# Mutating a minibinder against a Pontibacterium RRM domain

A phenylalanine near the end of the target chain lies between the helices of a 94-residue minibinder. The target is an RRM domain-containing protein from Pontibacterium. Nobody has made or assayed these binders; structures and outcomes alike are computed.

Target: MEKIQMIIAINNLPSDTSIHDVCELFFSDNRIENISFSEEGNAERVIAWIRFNQMSRVELNRNVGRLNQHFHKQRRLEAYAPLFFN

Starting binder: HEEELESAEDQLRAVRELAARFSEILQGPSKVFSRVEAREVSRALRRLLKRIKDPIVRQGLEELLRMARAGHKSAFKKTLENFLRYIEEEAQQQ

Predicted starting complex, target first:
């Protein structure tokens, strides 16, 4: 894959997760460009996609590593940098 | 115990067979998987993952598995299309 994607996907978020909650997971990083939530599917498990306007692949991977398996509101999050989602 | 799929053509065939197996579910109007559908698709993906060592192909299958387990059929379909395009290009280049 040669396309640069500055996206992190976070799975297993509570249904009441807000944009603010997601921003806090990234310490309100001002490079966040967009946050999208899954509006369909399992209502008890929400996916968020966070797009960053600038972030190196090394730093992106550090955030993924920090958030993957992180306990958040009694849930184990799954975080990854998708290759095949736009 | 199943043998590893080593060539891009074998991997493409396996992913196409999985997509065909679930085509009625994927083409249906619902944007979600039912609990039964999610379980069946997830099981098929986990079986295929046991045969794949290519890290990019594995990541594509893992992305699909995460979406199936969460019931997100629309995201699953979009990811599957992009993933199949990747494998098709790899198979044609070899």
């Amino acid at each position: 894959m040669e396309k640069i994607q500055m996206i992190i996907a976070i799975n297993n978020l509570p249904s009441d997760t807000s944009i603010h909650d997601v921003c806090e997971l990234f310490f309100s990083d001002n490079r966040i460009e967009n946050i999208s939530f899954s509006e369909e599917g399992n209502a008890e498990r929400v996916i968020a996609w966070i797009r960053f306007n600038q972030m190196s692949r090394v730093e992106l991977n550090r955030n993924v590593g920090r958030l993957n398996q992180h306990f958040h509101k009694q849930r184990r999050l799954e975080a990854y940098a998708p290759l095949f989602f736009n | 115990h199943e043998e590893e799929l080593e060539s891009a053509e074998d991997q493409l065939r396996a992913v196409r067979e999985l997509a065909a197996r679930f085509s009625e579910i994927l083409q249906g109007p619902s944007k979600v998987f039912s609990r039964v559908e999610a379980r069946e698709v997830s099981r098929a993906l986990r079986r295929l993952l046991k045969r794949i060592k290519d890290p990019i192909v594995r990541q594509g299958l893992e992305e699909l598995l995460r979406m199936a387990r969460a019931g997100h059929k629309s995201a699953f379909k979009k990811t599957l299309e992009n993933f199949l395009r990747y494998i098709e290009e790899e198979a044609q280049q070899q």

That phenylalanine, target F84, sits in a loop beside a strand bearing target E78 and Y80. Residues below are the binder's unless marked otherwise. Each variant is built on the running best and compared with it; only improvements carry forward.

## K31D/A70H

Loop residue K31 forms a salt bridge with target E40, and A70 in helix 3 grazes target N42. Is this pair harmful or helpful?

Prediction: Neither; roughly neutral. D31 trades the bridge for a hydrogen bond to the target's G41 backbone, while H70 hydrogen-bonds to target N42, R45 and E78. Gains and losses may cancel.

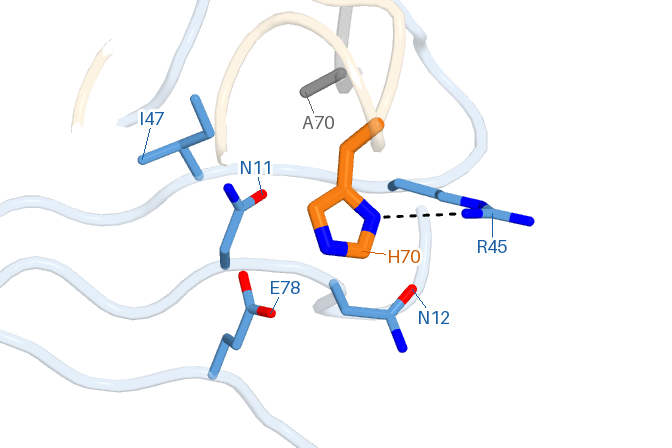
A70H near target N11, R45 and E78, with the old side chain gray, the new orange and target residues blue. The close-ups each come from a single predicted structure, whose polar contacts are dashed; some don't hold up in repeat predictions, and the text doesn't count them.

## V32T

Loop residue V32 rests against target E40 and G41. Which way does V32T push binding?

Prediction: Nowhere; it stays put. T32 keeps the G41 contact, and its similar size probably makes it an easy substitute.

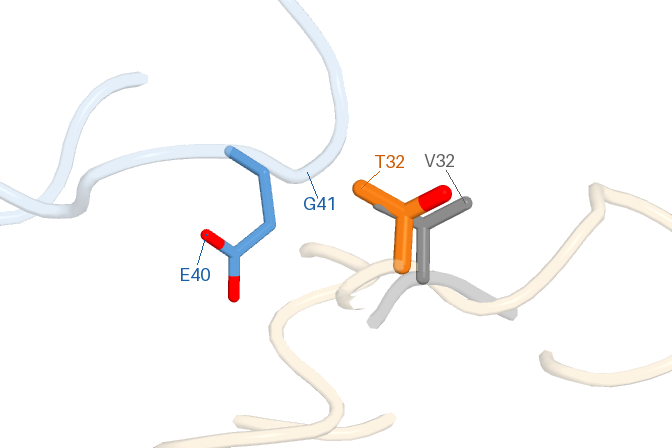
V32T beside target E40 and G41.

## H72A

H72, in a loop, leans on target I47. How does H72A change binding?

Prediction: It boosts binding greatly, giving a new running best. A72 only brushes target S38 and I47, but K31 and V32 now reach target E39, and R66's backbone hydrogen-bonds to target N11. Removing the ring may let the binder settle more comfortably.

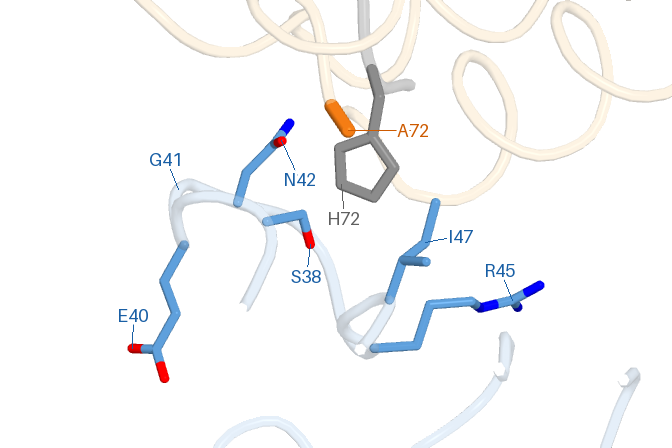
H72A near target S38 and I47.

## E63L/A75I

E63 in helix 3 contacts target Y80 and P82 and hydrogen-bonds to the backbone of target L83 and F84. A75 in helix 4 touches target W49 and F85. What is the binding outcome?

Prediction: Severely impaired binding, with no reliable docked arrangement. Leucine's side chain cannot hydrogen-bond, and isoleucine may crowd the aromatics; either could be responsible.

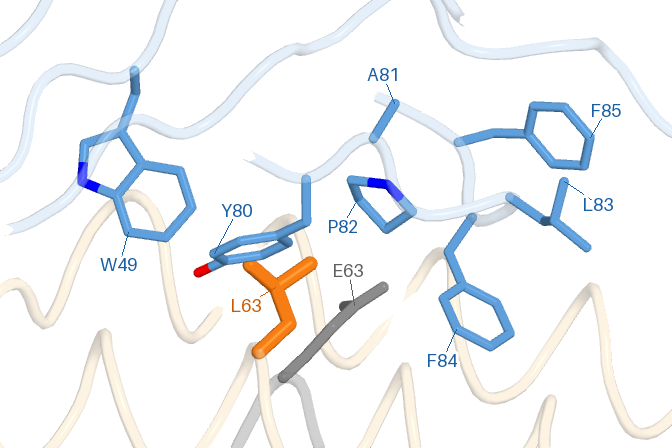
E63L with target Y80, P82, L83 and F84.

## F83W/Y86L

F83 and Y86, both in helix 4, press against target F84. What would you expect from this pair?

Prediction: Expect roughly unchanged binding. Both replacements still contact target F84, and L86 also reaches target M1. Hydrophobic cover seems to survive, although nearby contacts shift.

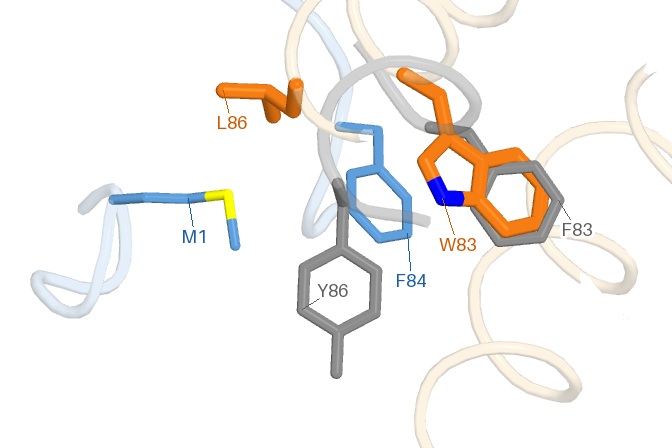
F83W/Y86L near target M1 and F84, with the old binder laid onto the new pose.

## K31R

K31 now lies against target E39. Would K31R hurt the binder's grip?

Prediction: No, binding should hold steady. R31 adds a salt bridge to target E39, perhaps worth little because water competes for such charges.

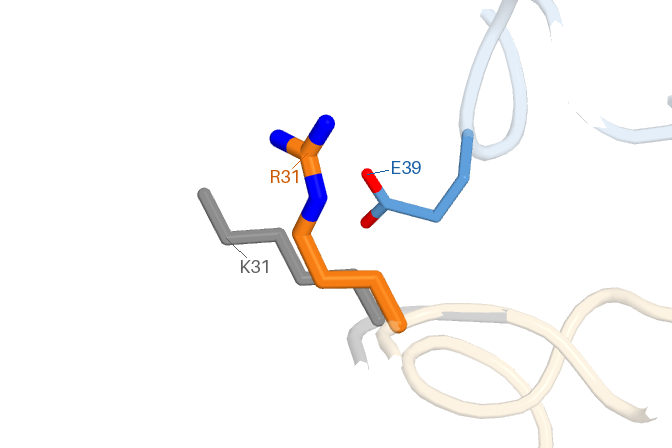
K31R beside target E39.

## E63K

E63 hydrogen-bonds to the backbone of target L83 and F84. Is lysine here harmful or helpful?

Prediction: Very harmful; the complex no longer takes a dependable shape. Glutamate accepts hydrogen bonds from backbone NH groups and lysine cannot, which probably explains the loss.

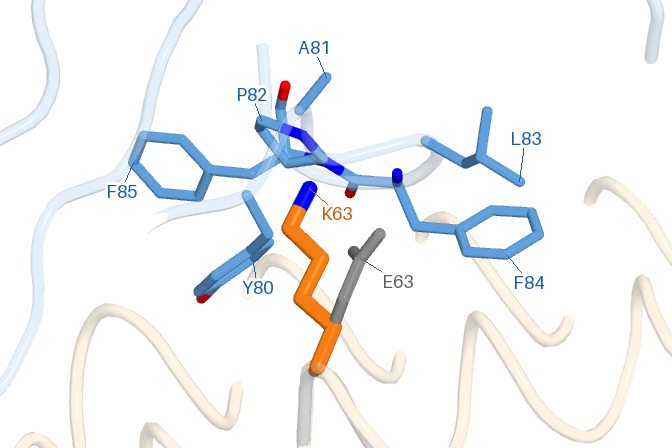
E63K near target L83 and F84, with the variant laid onto the earlier design's pose.

## E63L/F83Y

E63 holds the target's backbone at F84, while F83 meets that residue's side. In which direction does this pair push binding?

Prediction: Sharply downward, leaving the binder's placement uncertain. Losing the glutamate is the likelier cause, given E63K, but tyrosine's effect is not isolated.

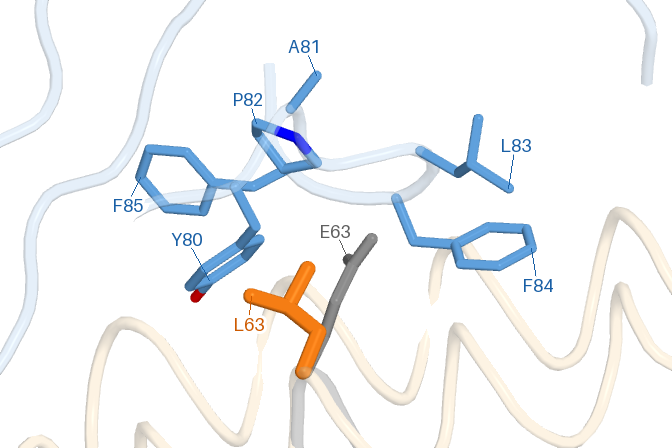
E63L near target P82, L83 and F84, with the variant laid onto the earlier design's pose.

## R35F/K78R

R35 in helix 2 skims target N42; K78 in helix 4 skims target F84, F85 and N86. How do these mutations change binding?

Prediction: They leave it about as is. F35 finds no lasting partner and R78 stays marginal, suggesting that both positions are peripheral.

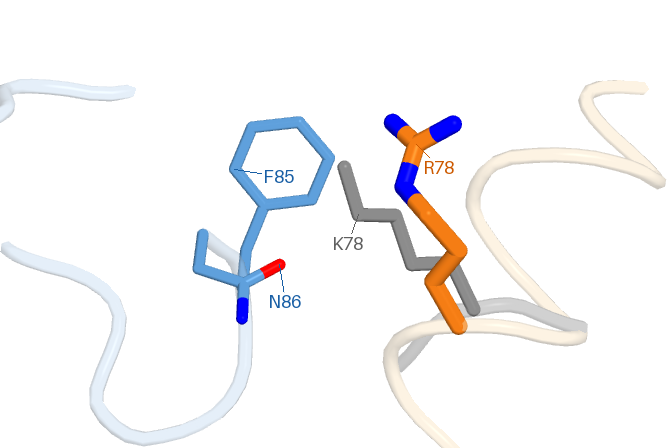
K78R near target F85 and N86.

## K31P/E63K

K31 touches target E39, and E63 engages the target's L83 and F84 backbone. What is the outcome for this pair?

Prediction: Greatly impaired binding, without a trustworthy docking position. E63K does this alone, so proline's effect cannot be read.

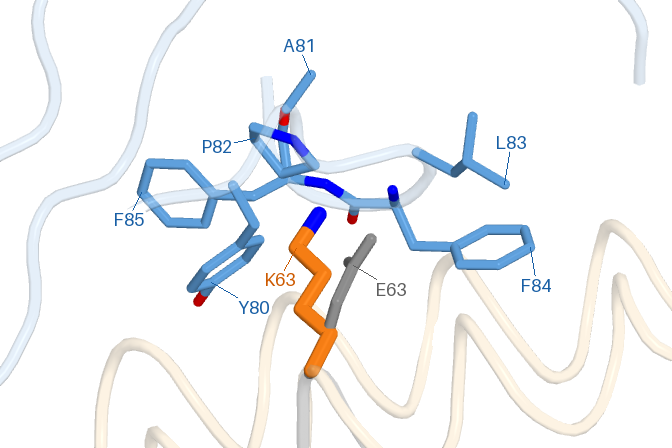
E63K by target Y80, L83 and F84, with the variant laid onto the earlier design's pose.

## F83V

F83 sits against target F84. What would you expect from valine here?

Prediction: Expect weaker binding, likely. V83 retains the contact, but M67 loses target F85 and V32 loses target E39. The larger ring may support the surrounding interface.

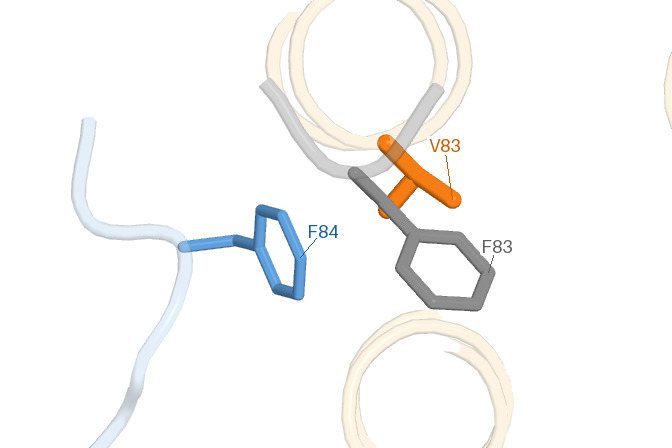
F83V beside target F84.

## R66Q

R66 in helix 3 salt-bridges target E78, lies against target Y80 and hydrogen-bonds through its backbone to target N11. Would R66Q hurt the grip?

Prediction: No, it would improve it, and this becomes the running best. Q66 keeps the backbone bond and the Y80 contact while adding hydrogen bonds to target N11 and E78. A shorter amide, able to donate and accept, apparently suits this spot better than a charge.

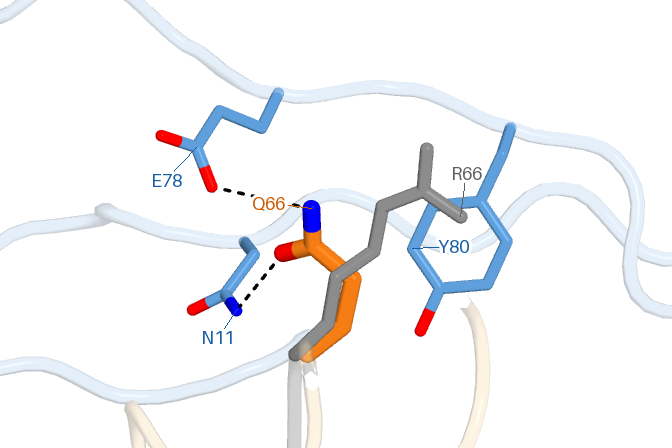
R66Q with target N11, E78 and Y80.

## G60Q

G60 in helix 3 only just reaches target F84. Is G60Q harmful or helpful?

Prediction: Very harmful; no convincing complex emerges. Glycine's lack of a side chain probably leaves room that the target's loop needs.

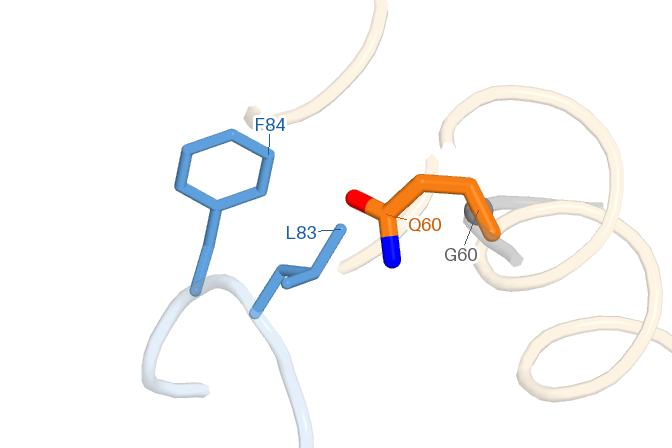
G60Q near target L83 and F84.

## V32L

V32 contacts target E39 and G41. Which way does V32L push binding?

Prediction: Downward. L32 meets target E40 and G41 instead, and M67 loses target F85, although K31 gains a salt bridge to target E39. The longer side chain may nudge the binder out of place.

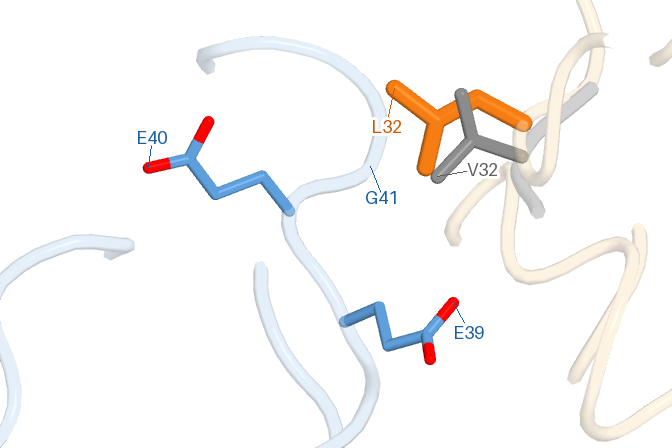
V32L with target E39, E40 and G41.

## F83A

F83 still borders target F84. How does F83A change binding?

Prediction: It erodes binding. A83 remains in contact, but T79 loses target F84 and M67 loses target F85. As with valine, missing bulk seems to loosen neighboring contacts.

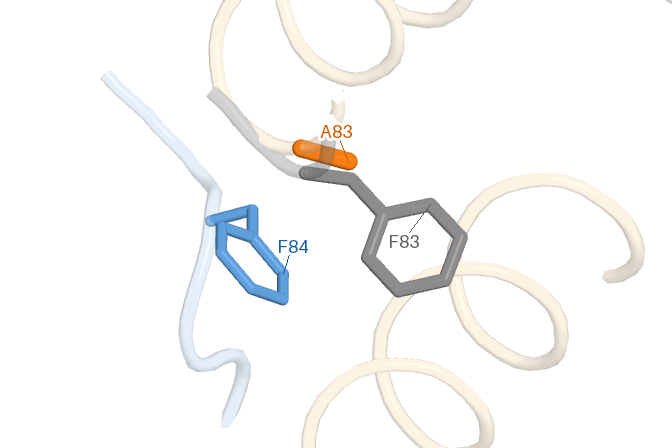
F83A beside target F84.

## E63Y/R69Y

E63 bonds to the target's loop backbone. R69, also in helix 3, salt-bridges target E78 while lying near the like charge of target R45. What is the outcome with tyrosine at both?

Prediction: Severely impaired binding, with no well-defined fit. Every tested replacement of E63 shares this result, pointing to the lost carboxylate, though R69Y may contribute.

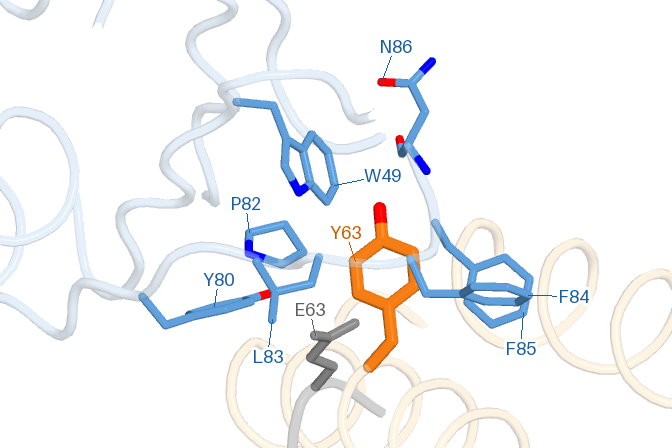
E63Y near target W49, Y80, L83 and F84.

## V32F/F83L

V32 touches target E39 and G41, and F83 touches target F84. What would you expect from this pair?

Prediction: Expect much weaker binding, likely. F32 spreads across target E39, E40 and G41, and L83 keeps target F84, but M67, A70 and T79 lose contacts. Enlarging position 32 and shrinking position 83 are each unfavorable in earlier predictions, so both may contribute.

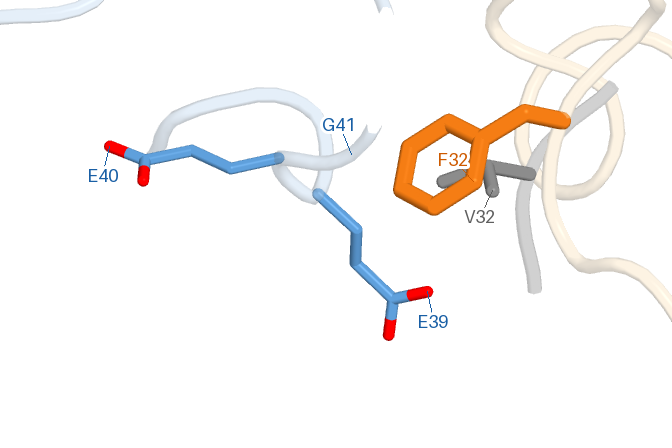
V32F with target E39, E40 and G41.

## E62F/M67D

In helix 3, E62 has no persistent target partner, and M67 rests on target F85. Would this pair hurt the grip?

Prediction: No, it would improve it, giving a new running best. F62 lies against target Y80, while D67 merely grazes target I47 and W49. The aromatic pairing plausibly outweighs the lost methionine contact, but neither mutation is tested alone.

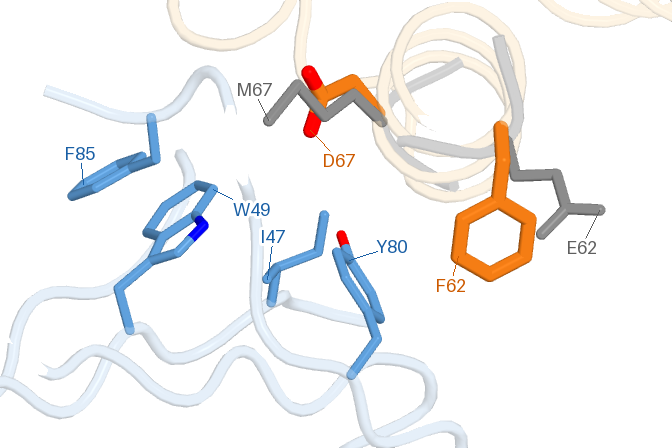
E62F/M67D with target I47, W49, Y80 and F85.

## R69K

R69 sits by target E78 and R45. Is R69K harmful or helpful?

Prediction: Neither; roughly neutral. K69 keeps both the salt bridge to E78 and the like-charge approach to R45, so either positive side chain seems adequate.

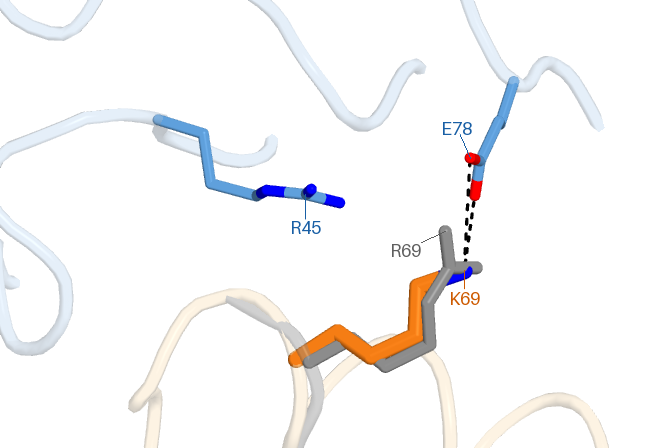
R69K with target R45 and E78.

## What this target wants

The overall best carries E62F/R66Q/M67D/H72A. It is predicted to bind far better than the starting binder, with a confidently modelled interface.

Final binder: HEEELESAEDQLRAVRELAARFSEILQGPSKVFSRVEAREVSRALRRLLKRIKDPIVRQGLFELLQDARAGAKSAFKKTLENFLRYIEEEAQQQ

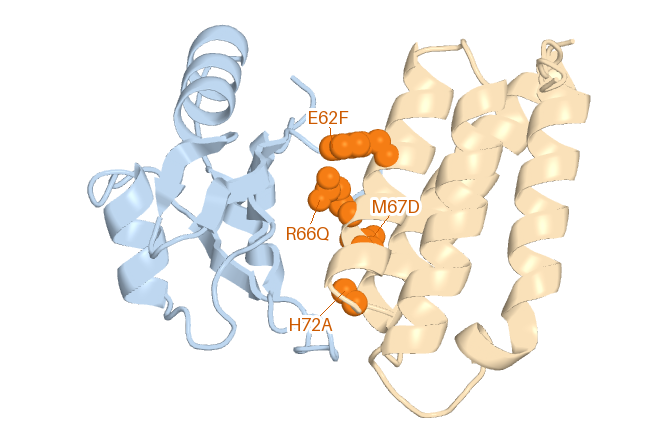
The final complex, with the target pale blue, the binder pale orange and side chains that differ from the start as orange spheres.

The predictions favor a helix 3 that keeps E63 against the backbone of target L83 and F84, with glycine at position 60 apparently leaving room. Target F84 is surrounded by I56, F83, Y86 and the hydrogen-bonding N82, and a large aromatic is preferred at position 83.

Along the target's strands, they favor glutamine at 66 for target N11 and E78, and accept arginine or lysine at 69. F62 against target Y80 is supported only together with D67. Small side chains suit the binder's loops: alanine at 72, and valine or threonine at 32.

The predictions argue against replacing E63, enlarging positions 32 or 60, and shrinking F83. An added salt bridge at position 31 brings no clear computed gain, so more contacts alone need not make a better design.